# Designing an antibody Fv against an Asticcacaulis DUF3828 protein

Target, a DUF3828 domain-containing protein from Asticcacaulis (possibly one domain of it): MALSATAAYAAPKTPEAMIRAFYASYLSIKNETMEFPKPEISLKDLFVPDLYKLYQKGEEERDGDLPLLDWDVFANGQDVLMTEFSLSTEVIDATHQVVTARFKNFDTPMTVHYDFVLTGGKWRVTDVRYPGDEDAPEGFSLRGYLTQPPER

Starting Fv, numbered sequentially along each chain: VH: EVQLVESGGGVVQPGGSLRLSCAASGFFLFLYNTSWIRQAPGKGLEWVSGISGFRGKTYYRDSVKGRFTISRDNSRKTLYLQMNSLRAEDTAVYYCARFTGLRYATDYKHYWGQGTTVTVSS VL: DIVMTQTPLSLPVTPGEPASISCRSNQDLSRRFRRNSLEWYLQKPGQSPRLLIYKASKRASGVPDRFSGSGAGTDFTLRISRVEAEDVGVYYCMQRRGYRATFGQGTKVDIK

Every structure and outcome here is a computed prediction, and none was measured.

## The VH CDR1 and CDR2 side

Q: What happens when the starting design receives VH R55->T and VL D28->R?

A: Predicted affinity decreases sharply. VH R55 lay against target F36 and formed a salt bridge with target D72, while VL D28 had no stable contact. The variant cannot be placed reliably on the target. Threonine lacks arginine's reach and charge, a plausible cause, though the two mutations cannot be separated.

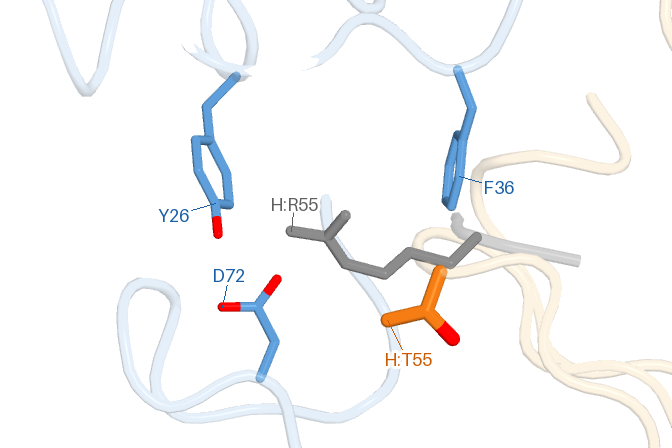
VH R55->T near target Y26, F36 and D72, with the old side chain gray, the new one orange and target residues blue. Only one of the repeated predictions is pictured each time, with dashes for its possible hydrogen bonds; only those that persist from model to model count as bonds in the text.

Q: How does the design respond to VH F28->Y with VH L31->Y?

A: It is predicted to bind far more weakly. Both original residues touched target N31, and VH L31 also met target L81. No trustworthy pose emerges, so added bulk or polarity is only a possible explanation.

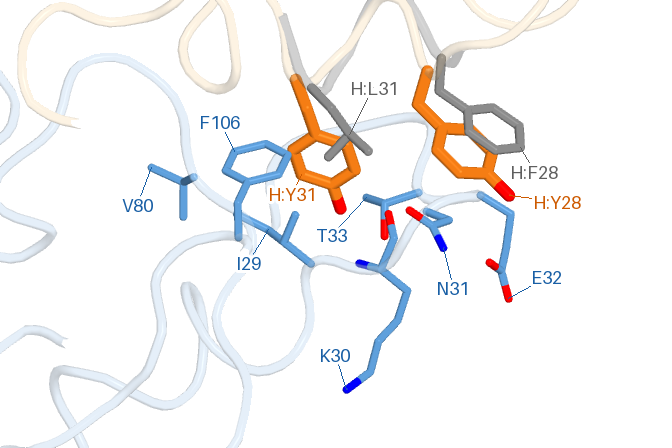
VH L31->Y and F28->Y, laid onto the earlier pose near target I29, N31 and V80.

Q: What is the effect of VH F54->M and VL K55->Q?

A: Predicted binding is reduced. VH F54 sat against target Y26, I29, F36 and V80, whereas methionine keeps only the last two. The neutral VL Q55 loses the salt bridge to target D135. Either loss could contribute.

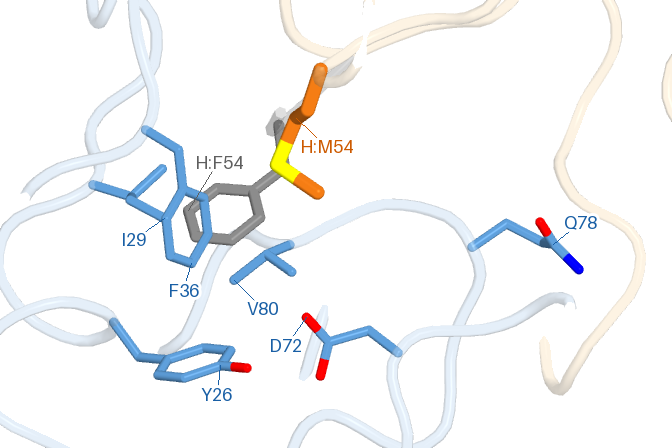
VH F54->M among target Y26, I29, F36 and V80.

Q: How does VH F28->L fare alongside VH R55->D?

A: The variant is far inferior by the score, and its pose is uncertain. The mutations remove the ring touching target N31 and the positive partner of target D72. Aspartate could repel D72, although lost pairing alone would fit both replacements of VH R55.

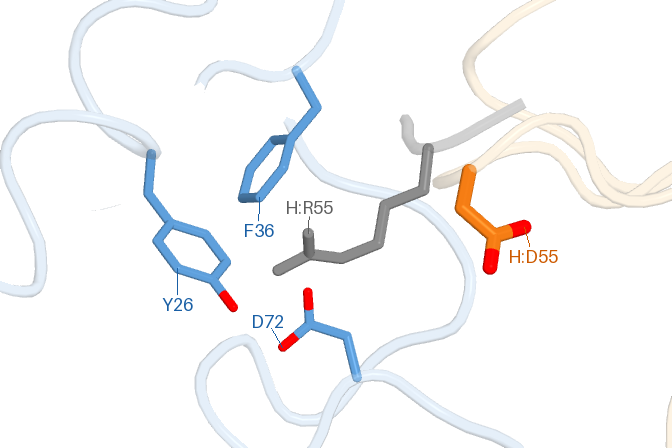
VH R55->D near target Y26, F36 and D72.

## Around target W71 and D79

Q: What follows from VH N33->D and VL R34->G?

A: The pair is predicted to be very harmful. VH N33 hydrogen-bonded to target D79, and VL R34 rested on target W71. There is no dependable pose to inspect, but an acid beside D79 and a missing side chain beside W71 are both reasonable suspects.

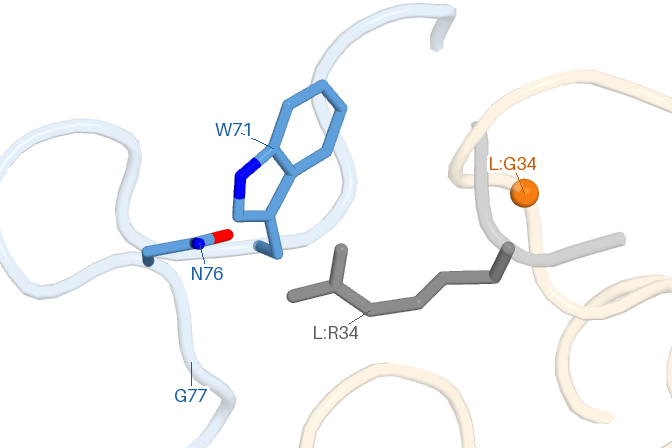
VL R34->G near target W71, N76 and G77.

Q: What do VH Y104->D and VL Y99->V do?

A: Predicted affinity decreases. VH Y104 contacted target N76, M110 and D133. Aspartate gives these up, keeps the backbone hydrogen bond to target T108 and touches F106, but sits near target D79, where like charges probably repel. VL V99 only grazes target Q78, against which the tyrosine had rested.

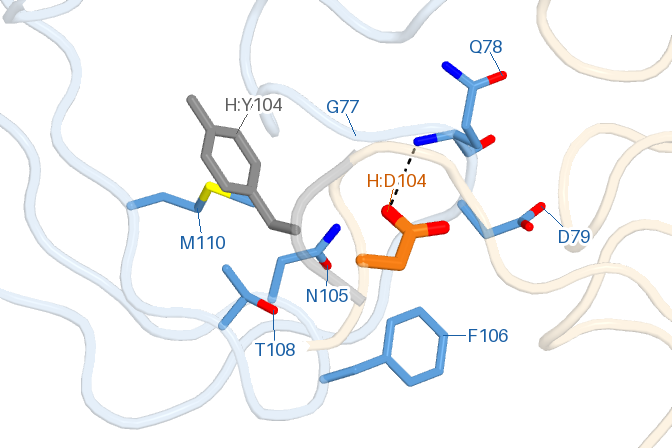
VH Y104->D near target D79, F106, T108 and M110.

Q: What results from combining VH F54->R with VH G101->F?

A: This variant is predicted to bind more weakly. VH R54 gains a salt bridge to target D79 and hydrogen bonds to the backbone of target T33 and V80. VH F101 leans on target Q78, which glycine scarcely reached. However, the hydrophobic packing of VH F54 disappears, as do the bonds from VH N33 to D79. The new contacts apparently cannot compensate.

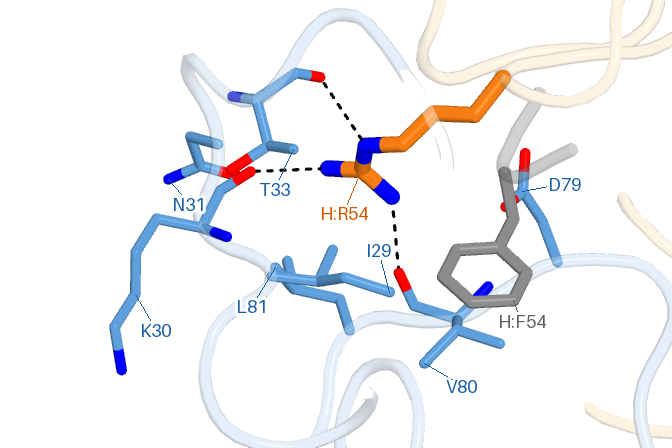
VH F54->R near target I29, T33, D79 and V80.

Q: Where do VH L31->N and VH N33->S leave the design?

A: Predicted binding is essentially unchanged, and the starting design remains the running best. VH N31 trades contact with target N31 and L81 for a hydrogen bond to the target V80 backbone and contact with F106. VH S33 preserves the bonds to target D79, suggesting that another small, neutral polar residue can serve there.

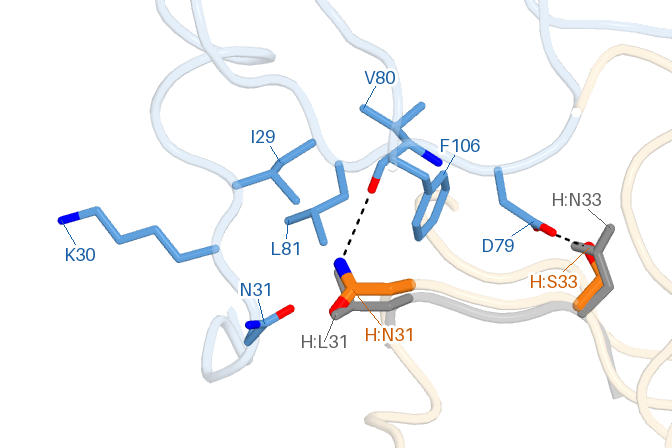
VH L31->N and N33->S near target N31, D79, V80, L81 and F106.

## The hydrophobic patch and the VL loops

Q: What is the effect of VH F54->L with VL R97->H?

A: Predicted affinity increases, and both mutations enter the running best. VH L54 lets go of target Y26 but retains I29, F36 and V80, so this patch seems not to require a ring. VL H97 touches target L66, as arginine did. VL R32 loses contacts with target L66, P67 and L68, and the contacts offer no clear reason for the gain.

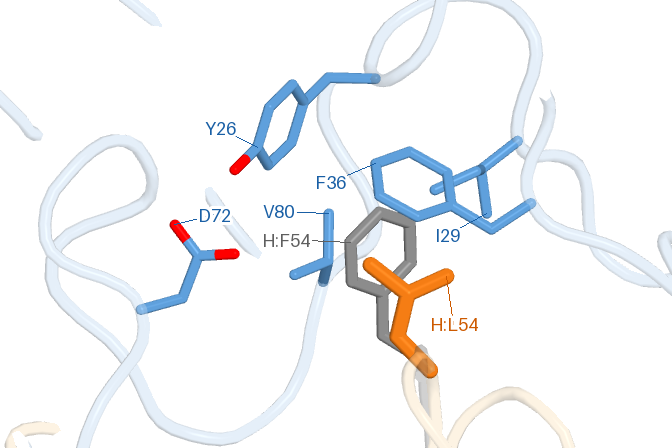
VH F54->L among target Y26, I29, F36 and V80.

Q: How do VL R31->I and VL F33->I affect this running best?

A: Predicted binding is greatly reduced, with no reliable pose. VL R31 had a salt bridge to target E151 that isoleucine cannot form. VL F33 touched target aromatic residues in the starting design but has no stable contact in the running best, so its share of the loss is unclear.

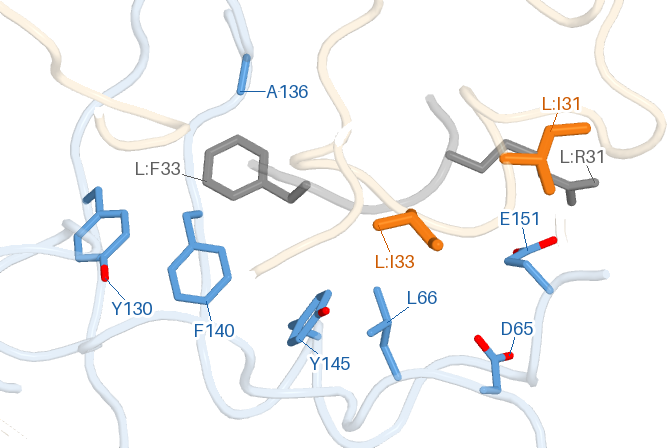
VL F33->I and R31->I, laid onto the earlier pose near target Y130, F140, Y145 and E151.

Q: What about VH Y32->F together with VL Y99->V?

A: These are predicted to be very harmful, and the binder's placement becomes uncertain. VH Y32 contacted target F106, while VL Y99 lay against target D70 and Q78. Valine shortens the latter's reach, as it did before, but removing the hydroxyl from VH Y32 may also matter.

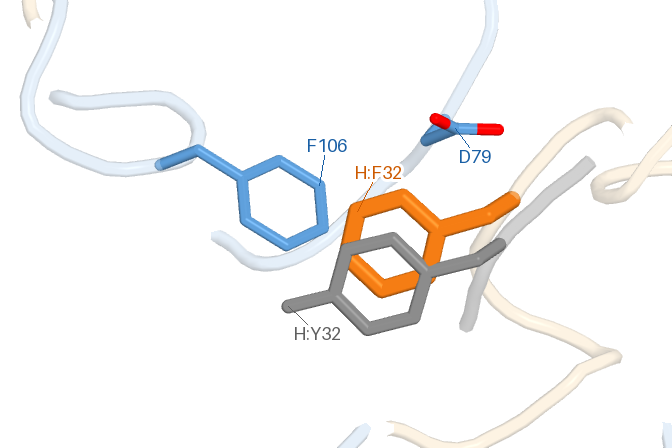
VH Y32->F near target D79 and F106.

Q: What changes with VH L31->I and VH Y32->R?

A: The variant is predicted to bind more weakly. VH I31 has no lasting contact where leucine met target N31 and L81. VH R32 leaves target F106 and hydrogen-bonds to the target M34 backbone. The pose shifts, and VH F30 loses target T33, M34 and E35, a disruption that new contacts elsewhere seem not to offset.

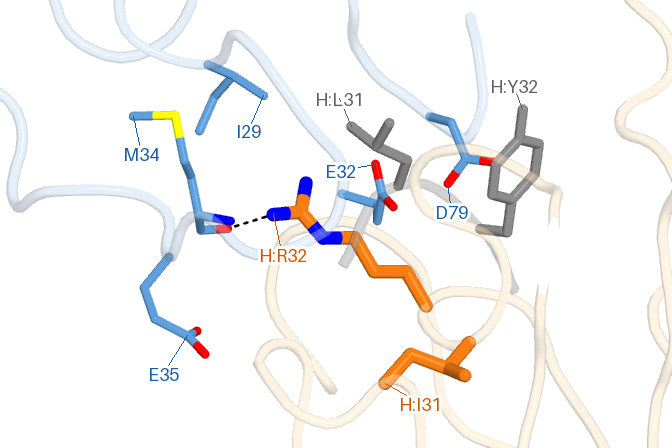
VH L31->I and Y32->R, with the old binder laid onto the new pose near target E32, M34, E35 and D79.

## VH CDR3 and the loops around it

Q: How does the design fare with VH L54->I and VH R103->L?

A: It is superior by the score and becomes the running best. VH I54 keeps target I29 and F36 but releases V80. VH L103 exchanges salt bridges to target D133 and D135 for packing against N76 and G77, while VL R31 gains contacts with target P149 and P150. Close packing may be worth more here than those charge pairs, though neither mutation is tested alone.

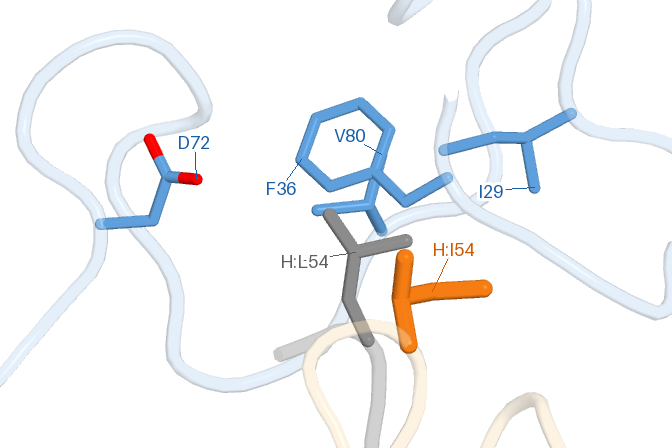
VH L54->I near target I29, F36 and V80.

Q: What comes of VH I54->M and VL F33->M?

A: Predicted affinity decreases steeply. In the running best, VL F33 nestles among target W71, Y130, A136, F140 and Y145. Methionine holds none of them steadily, suggesting that this cluster suits a ring. VH M54 touches target F36 and V80 but misses I29, just as it did earlier.

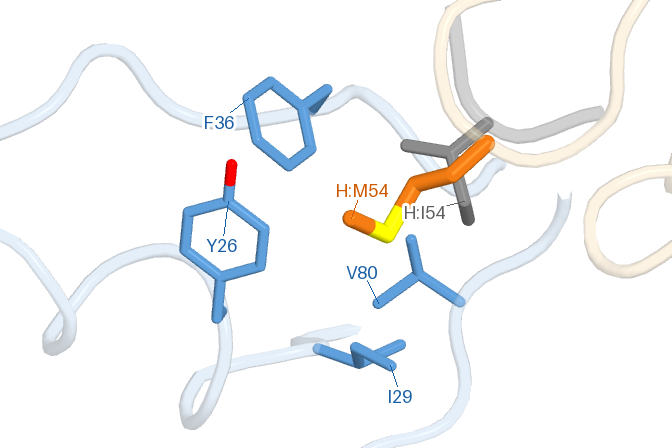
VH I54->M among target Y26, I29, F36 and V80.

Q: What is the outcome of VH F30->W and VH Y104->R?

A: The variant is predicted to bind more tightly, and both mutations are kept. VH F30 lay along target T33, M34 and E35. Tryptophan retains M34 and adds hydrogen bonds to the backbone of target N31 and T33. VH Y104 had been hydrogen-bonding to target D79 and touching F106 and M110. Arginine retains F106 and forms salt bridges with target D79 and D107. A positive charge plausibly suits this acidic spot, consistent with the earlier aspartate result, but tryptophan may share the credit.

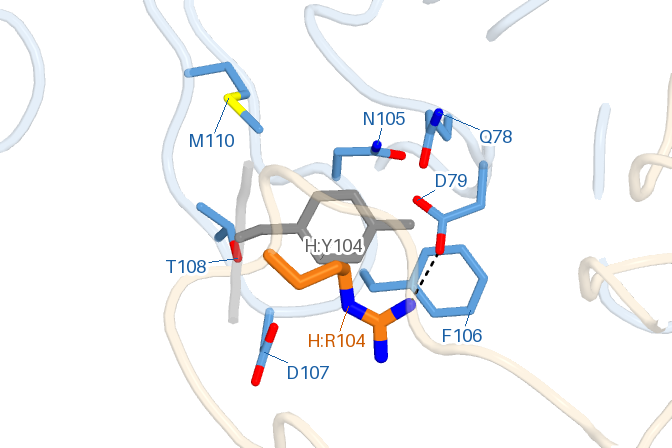
VH Y104->R near target D79, F106, D107 and M110.

## What this target wants from a binder

The best design overall carries VH F30->W, F54->I, R103->L and Y104->R, plus VL R97->H. It is predicted to bind far more tightly than the starting design, with a confidently modelled interface.

Final Fv: VH: EVQLVESGGGVVQPGGSLRLSCAASGFFLWLYNTSWIRQAPGKGLEWVSGISGIRGKTYYRDSVKGRFTISRDNSRKTLYLQMNSLRAEDTAVYYCARFTGLLRATDYKHYWGQGTTVTVSS VL: DIVMTQTPLSLPVTPGEPASISCRSNQDLSRRFRRNSLEWYLQKPGQSPRLLIYKASKRASGVPDRFSGSGAGTDFTLRISRVEAEDVGVYYCMQRHGYRATFGQGTKVDIK

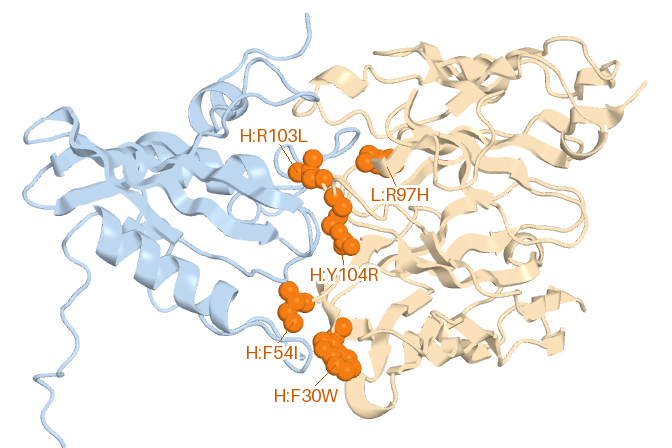
The whole final complex, with the target pale blue, the binder pale orange and side chains that differ from the start as orange spheres.

Because mutations came in pairs, preferences at single positions are inferences. The predictions favor a branched hydrophobic residue at VH 54, against target I29 and F36, and leucine at VH 103, against target N76 and G77. They favor rings at VH 30 by target M34, VH 32 by target F106, VL 33 in the target's aromatic cluster and VL 99 by target Q78.

Positive side chains appear to suit VH 55 by target D72 and VH 104 between target D79 and D107, and VL R32 and K55 retain salt bridges to target D70 and D135. At VH 33, a small, neutral polar residue seems adequate.

The predictions disfavor acids near target D72 or D79, methionine or arginine at VH 54, and losing the ring at VL 33 or VL 99. Replacing VH F28 or VH R55 also looks risky, since every variant that did so is predicted to bind far more weakly.